# Meeting a mixed surface: a nanobody on a Brix domain-containing protein

This site poses a mixed chemical problem. Greasy and aromatic side chains lie close to both positive and negative charges, so a binder has to cover the first without mishandling the second. The target is a Brix domain-containing protein from the TACK group of archaea, and the binder is a nanobody. Structures and outcomes alike were computed; nothing here was measured in a laboratory.

Target sequence: MTILITTSRRTNQRTRRLAKELSWVIPFSIKINRGHMSLDDLRRLMYVKGFSKLIIITSRRGNPCTINFLYPSLKKFEYFLTLEIVGLKLQVDSKTHTILNEIQLRYIGGDKRIFEKLKTFIGEYLYDPLRKNGIKGYLSIREGEGHTILQFEDMDGEPIYPLLKVVLMRNELWC

Starting nanobody sequence: QVQLVESGGGLVQPGRSLRLSCAASGYSISGFHMAWYRQAPGKQRELVASINVEGKAEYADSVKGRFTISRDNGKNTVYLQMNSLKPEDTAVYYCNVIGAPYWGQGTQVTVSS

Co-folded model of the target and the binder:
Amino acid sequence: MTILITTSRRTNQRTRRLAKELSWVIPFSIKINRGHMSLDDLRRLMYVKGFSKLIIITSRRGNPCTINFLYPSLKKFEYFLTLEIVGLKLQVDSKTHTILNEIQLRYIGGDKRIFEKLKTFIGEYLYDPLRKNGIKGYLSIREGEGHTILQFEDMDGEPIYPLLKVVLMRNELWC
Amino acid sequence: QVQLVESGGGLVQPGRSLRLSCAASGYSISGFHMAWYRQAPGKQRELVASINVEGKAEYADSVKGRFTISRDNGKNTVYLQMNSLKPEDTAVYYCNVIGAPYWGQGTQVTVSS
């Protein structure tokens, strides 16, 4: 079962890059270009291609704004988790290129509700043996100053990007 | 590696009940929206009931009030309780993750006098 990652229809290079880098570090995920597809077009595509979960990254004023975790339902998507992005560092910003084929979710600190929803949506442990060039790592949930940090790491605890600083956002979308 | 095995079908008289089970292996259902579908001969497969990760259910109008979907994440199993069965409920019943492209063999339900 595969997670589809894409953007809002109105997007930008940095938002598309975040979607791409997330697809490198989340096993069993694939990034596609949104193009002109409606949400209903996406839902149909997901049924045809066999995707059970959707991540949409929105943008505002040229920057990533929210990351949304959705399930397809009978007639529409159910929004399961929406996070406002209040800080971001990409692999391109650090001139790195890393793929993970195996991750363990870890709660170190920060908003426990975010961790529990990510554990449900992504899973606590993922291993995709078909990603031959990937390495093993963690997704660590950490406390920040007024936000929660989503931090990928290698087995030595060294940072792997993207790094996201997020706050929980419910039922209210600016982007 | 991923399998869904449906069971509990049979031949029953109208007005009777059946309970279907769907045992999943190779993954945990706890992170997925699950559904029951049915397909009668010569017809398209249709969704009859779904249950989200938080246990909230939705039903097709044709089965609302008669069918109940439930999940037991500890047993990695989804159920469909079918009450007040009608001949129109005759079909092969399948369970699946919503959005998955693969299907099990299903379980036959036949409602006939």

Both chains are numbered sequentially from their first residue. In the starting model, the binder's CDR1 and CDR2 lay over target strand residues including Y71, E78 and F80. Its CDR3 ran past M1 towards Y47 and P72. The binder's E54 formed a salt bridge with the target's K117.

## CDR1 and CDR2 over the strands

The first step paired two substitutions, G31Q/V53I. In CDR1, the backbone of G31 hydrogen-bonded to the target's K53 and Y71. In CDR2, V53 sat against Y71, F80 and T120. For binding to the target, G31Q/V53I was predicted to be strongly harmful, so the working design stayed as it was. The model could not place the variant reliably, which leaves no contacts to interpret, and the pair alone cannot say which substitution did the damage.

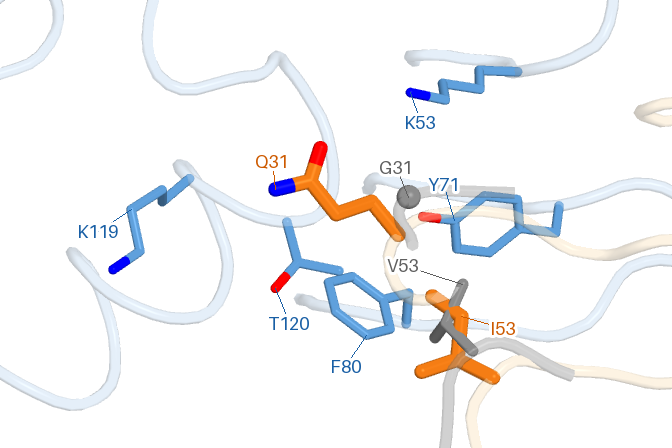
Close-up of G31Q/V53I, with the old side chains in gray, the new ones in orange and the target's K53, Y71, F80, K119 and T120 in blue. Only one of the repeated predictions is pictured each time, with dashes for its possible hydrogen bonds; the text goes by what most predictions agree on, which may be fewer bonds.

The next step was H33W, also in CDR1. H33 lay against the target's Y71 and E78, one aromatic and one acidic neighbor. The model suggested that H33W left affinity for the target far lower than before, and H33 was kept. Again there was no trustworthy placement to read. Tryptophan is much larger than histidine, so crowding is a reasonable inference, though not one the model shows directly.

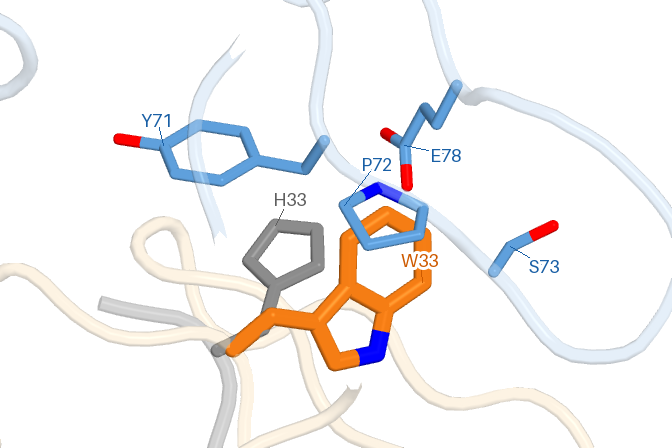
Close-up of H33W beside the target's Y71, P72, S73 and E78.

## CDR3 near M1, and CDR2 again

Attention moved to CDR3 with V97A. V97 made a greasy contact with the target's M1, and alanine offers a smaller side chain of the same nonpolar kind. Relative to the working design, V97A was predicted to bind better, and A97 was carried forward. Yet A97 only grazed M1, so the listed contacts do not explain the gain.

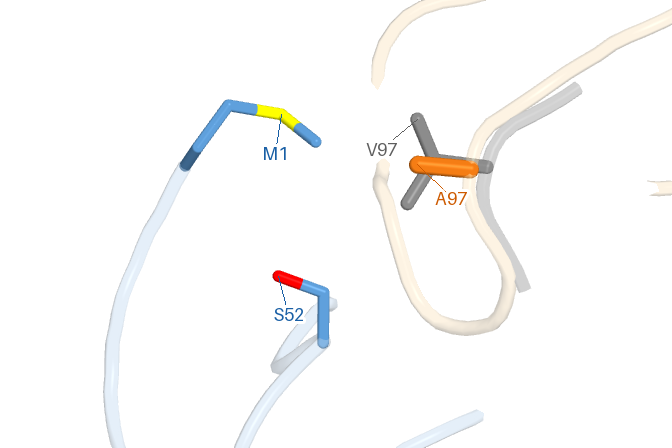
Close-up of V97A, with the target's M1 and S52.

V53I then came back alone. The binder's V53 still rested against Y71, F80 and T120 of the target. For binding to the target, V53I was predicted to be strongly harmful even without its earlier partner, and V53 stayed. No reliable pose emerged. Isoleucine is just slightly bigger than valine and equally greasy, so the likely inference is that this spot has little spare room.

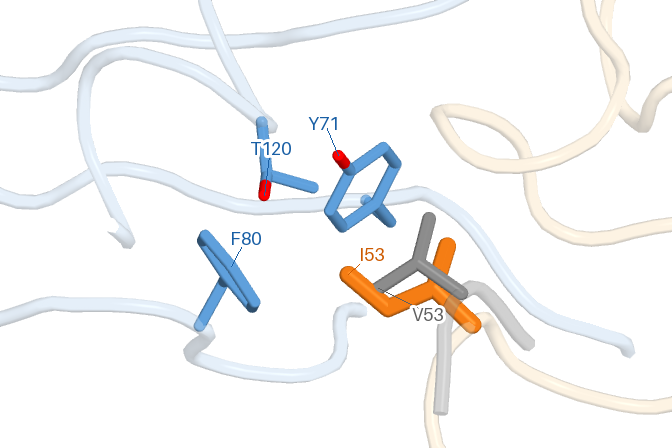
Close-up of V53I, facing the target's Y71, F80 and T120.

G99R came next, in CDR3. G99 had no side chain to offer, but its backbone shared a hydrogen bond with the backbone of the target's F51. The model suggested that G99R left affinity for the target far lower than before, so the glycine remained. The variant had no dependable pose. The target's own R43 is nearby, and repulsion between positive charges may have contributed.

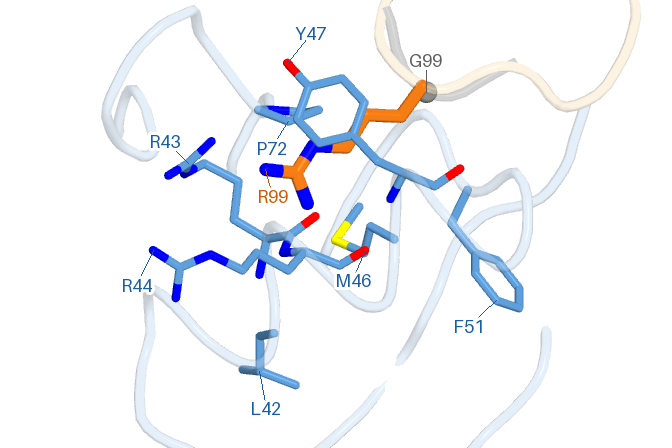
Close-up of G99R, laid onto the earlier design's pose, with the target's L42, R43, R44, M46, Y47, F51 and P72.

One residue along, the step was A100R. A100 was a small side chain resting against the target's M1. Relative to the working design, A100R was predicted to bind far worse, and it was set aside. The model moved the binder to a different pose, in which R100 lay against the target's W174. A long, charged side chain may simply not fit where alanine had been, but the changed pose makes a finer reading unsafe.

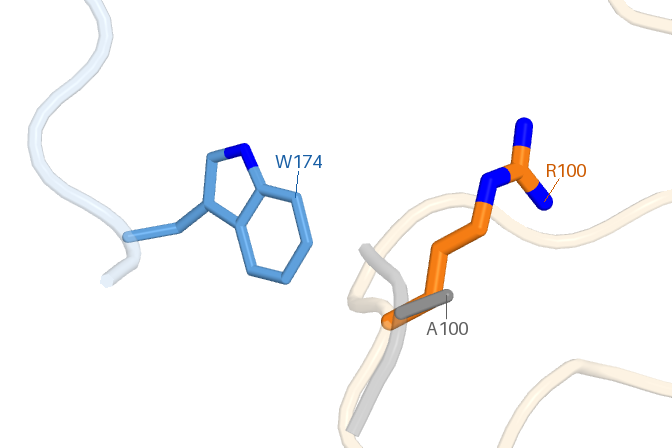
Close-up of A100R, with the old binder laid onto the new pose and the target's W174 shown.

## The edge of CDR2 and the reach of CDR3

Y59T tested the outer part of CDR2. For all its size, Y59 made only a marginal contact with the target's L74. For binding to the target, Y59T was predicted to be inconsequential, and the working design kept its tyrosine. T59 had no steady contact with the target. Losing a large ring that was doing little there would be expected to cost little.

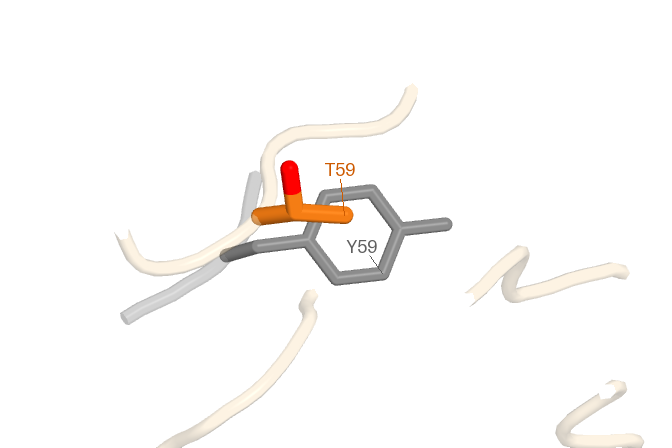
Close-up of Y59T, where no target residue is close enough to be drawn.

I98L returned to CDR3. In the working design, I98 pressed against the target's P72. Leucine has the same atoms and much the same greasiness, but branches at a different point. The model suggested that I98L left affinity for the target far lower than before, and I98 was retained. There was no confident placement to compare. Since greasiness barely changed, side-chain shape is the likelier issue.

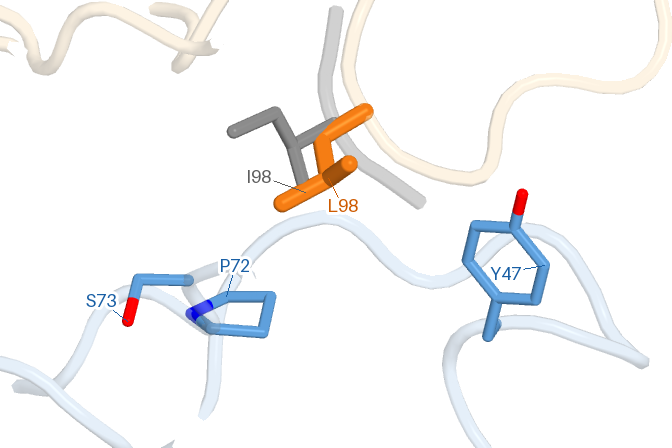
Close-up of I98L near the target's Y47, P72 and S73.

## From E78 to the helix

The next step joined two CDR1 substitutions, S28T/H33N. S28 had no steady contact with the target, while H33 lay against Y71 and E78. Relative to the working design, S28T/H33N was predicted to bind better, and both substitutions were carried forward. T28 still made no steady contact. N33 kept its packing against Y71 and gained a hydrogen bond to E78, a sensible match between a small polar side chain and an acid. That makes H33N the more visible contributor, but the two were never separated.

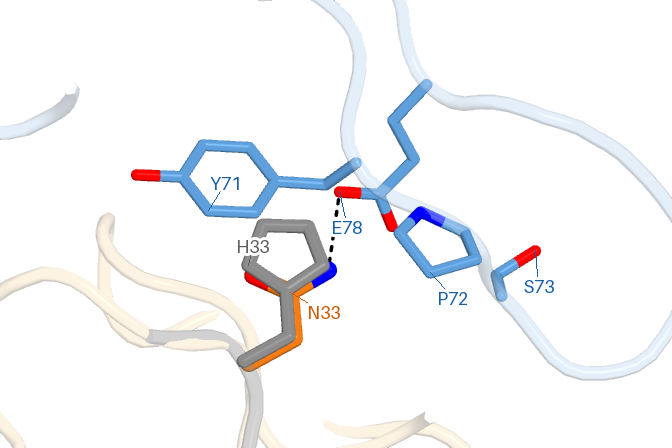
Close-up of H33N, with the target's Y71, P72, S73 and E78.

G99F revisited the CDR3 glycine whose backbone bonded to the target's F51. This time the new side chain was large, aromatic and uncharged. For binding to the target, G99F was predicted to be beneficial, and F99 entered the working design. The listed backbone bond to F51 gave way to broad packing against R43, M46, Y47 and P72, and the backbone of the neighboring I98 gained a hydrogen bond to S52. The likely reason is that an aromatic ring can cover this largely greasy patch.

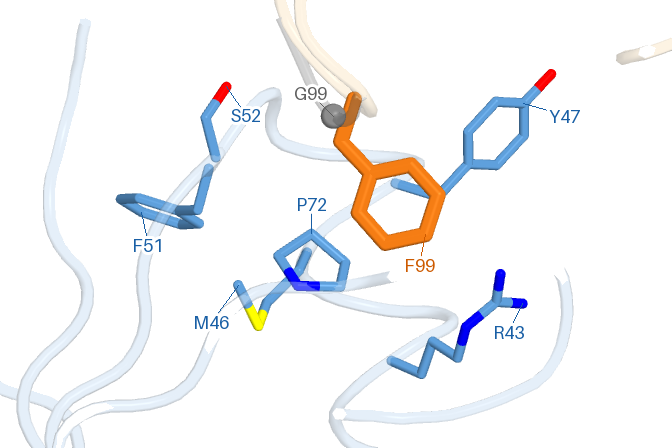
Close-up of G99F, with the target's R43, M46, Y47, F51, S52 and P72.

## Around M1, S52 and K53, with the helix alongside

F32I addressed the CDR1 aromatic. F32 lay across the target's M1, S52 and K53. The model suggested that F32I left affinity for the target far lower than before, so the phenylalanine stayed. I32 touched only M1, and the backbone bond from the binder's G31 to K53 disappeared. A smaller side chain without a ring probably covers too little here.

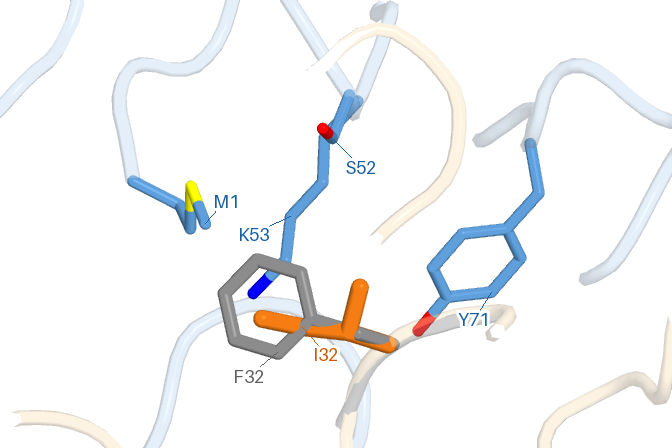
Close-up of F32I, with the target's M1, S52, K53 and Y71.

F99L then tested the newly installed ring, which was packed against R43, M46, Y47 and P72. Relative to the working design, F99L was predicted to bind worse, and F99 was kept. L99 reached the same four residues, so the list of side-chain neighbors does not account for the drop. What did vanish was the backbone bond from I98 to S52. Loss of the flat aromatic surface may also matter.

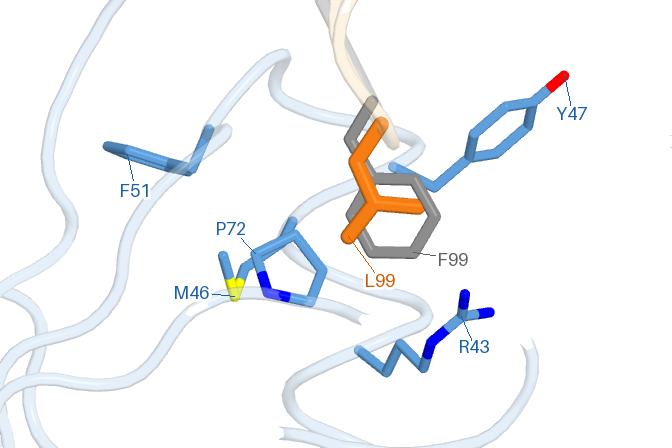
Close-up of F99L, with the target's R43, M46, Y47, F51 and P72.

The following step combined F32W in CDR1 with N52I in CDR2. F32 covered M1, S52 and K53, while N52 both packed against E78 and hydrogen-bonded to it. For binding to the target, F32W/N52I was predicted to be strongly harmful, and neither substitution was adopted. W32 retained all three of its predecessor's contacts. I52 still touched E78 but lost the hydrogen bond, and V53 no longer packed against T120. Losing a polar partner for an acid is a plausible cause, but the pair does not clear tryptophan of blame.

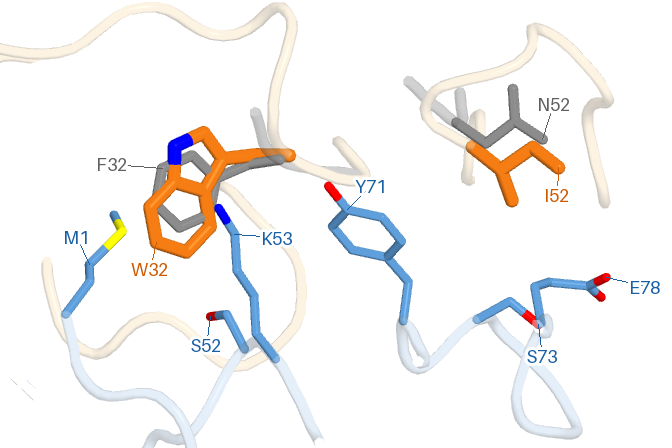
Close-up of F32W/N52I, with the target's M1, S52, K53, Y71, S73 and E78.

F32K put a positive charge where F32 had spread over M1, S52 and K53. The model suggested that F32K left affinity for the target far lower than before, and F32 remained. K32 kept only the contact with M1, and the backbone bond from I98 to S52 was lost. Placing lysine close to the target's K53 probably adds repulsion to the loss of aromatic cover.

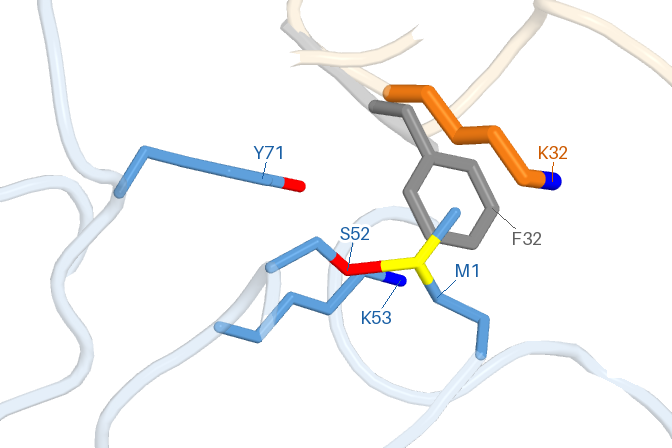
Close-up of F32K, with the target's M1, S52, K53 and Y71.

## The polar contact at E78, and its surroundings

N33Q kept the amide in CDR1 but lengthened its side chain. N33 packed against Y71 and hydrogen-bonded to E78 and to the backbone of P72. Relative to the working design, N33Q was predicted to bind worse, and N33 was retained. Q33 made only faint contact with Y71, P72, S73 and E78. The same chemical group on a longer, more flexible chain probably fits less well.

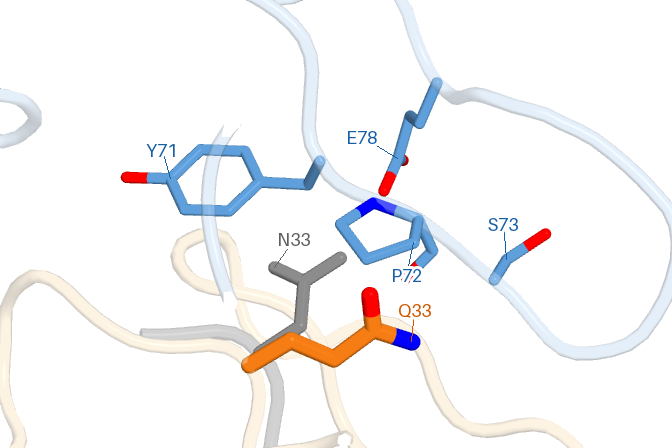
Close-up of N33Q, with the target's Y71, P72, S73 and E78.

F32T replaced the CDR1 ring, still spread over M1, S52 and K53, with a small polar side chain. For binding to the target, F32T was predicted to be harmful, and the working design was unchanged. T32 only skimmed M1, K53 and Y71, and the bond from I98 to S52 was absent again. Threonine is probably too small to replace the lost greasy surface.

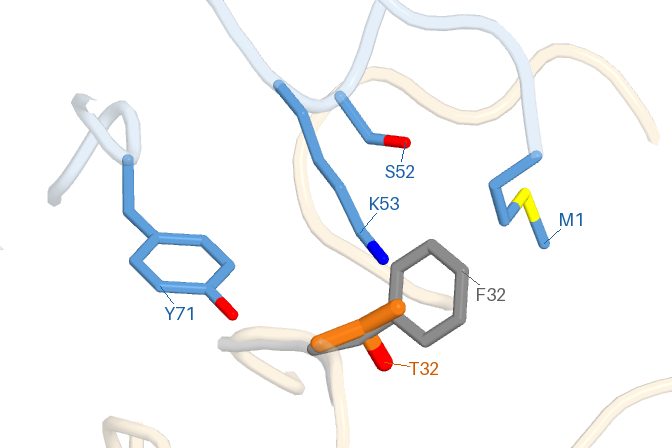
Close-up of F32T, with the target's M1, S52, K53 and Y71.

S50R was made in CDR2, where S50 was small and only brushed the target's L74. The model suggested that S50R left affinity for the target far lower than before, and S50 stayed. R50 itself gained little, just a faint touch on S73. Around it, F99 picked up contacts with S73 and L74, but N33 lost its bond to the backbone of P72, L47 lost L74 and I98 lost P72. A bulky charged side chain probably disturbed the surrounding fit.

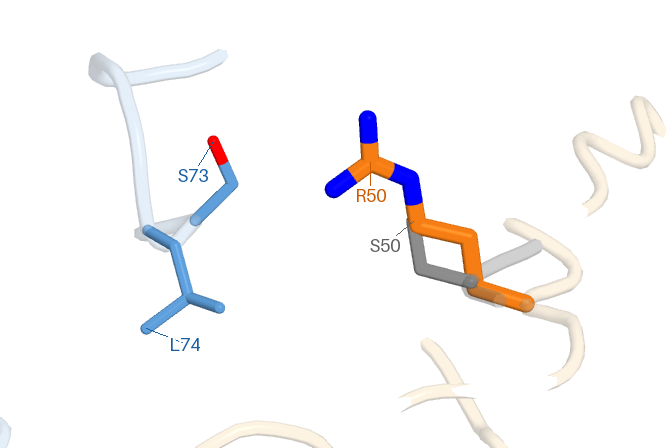
Close-up of S50R, with the target's S73 and L74.

## What this target wants from a binder

The best design overall was therefore the one carrying V97A, S28T, H33N and G99F. It was predicted to bind far better than the starting nanobody, with a confidently modelled interface.

Final nanobody sequence: QVQLVESGGGLVQPGRSLRLSCAASGYTISGFNMAWYRQAPGKQRELVASINVEGKAEYADSVKGRFTISRDNGKNTVYLQMNSLKPEDTAVYYCNAIFAPYWGQGTQVTVSS

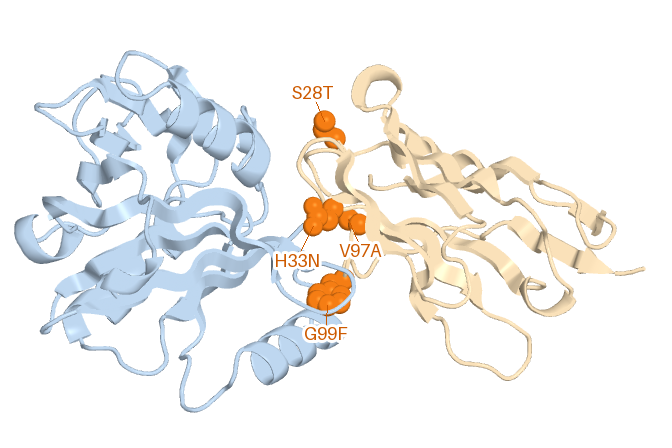
The whole final complex, with the target in pale blue, the binder in pale orange and the side chains that differ from the start shown as orange spheres.

The predictions favor an aromatic, uncharged side chain at binder position 99, over the target's R43, M46, Y47 and P72. Phenylalanine did better than glycine or leucine there, and arginine fared badly. At position 32, they favor keeping phenylalanine over M1, S52 and K53: isoleucine, threonine and lysine all lost ground, while tryptophan was tried only alongside N52I and remains unresolved.

Near E78, the predictions favor a compact polar side chain at position 33. Asparagine looked better than glutamine; its advantage over histidine came together with S28T, so that credit is shared. N52 also bonds to E78 and seems worth keeping, though its replacement was never tested alone.

Close fit matters at positions 53 and 98, where valine and isoleucine respectively outperformed near relatives. The predictions also favor alanine over valine at 97, for reasons the contacts leave open, and they disfavor arginine at 50, 99 and 100. Y59 looks more tolerant, at least of threonine. The E54 salt bridge to K117 persists in the final model, but no step tested it.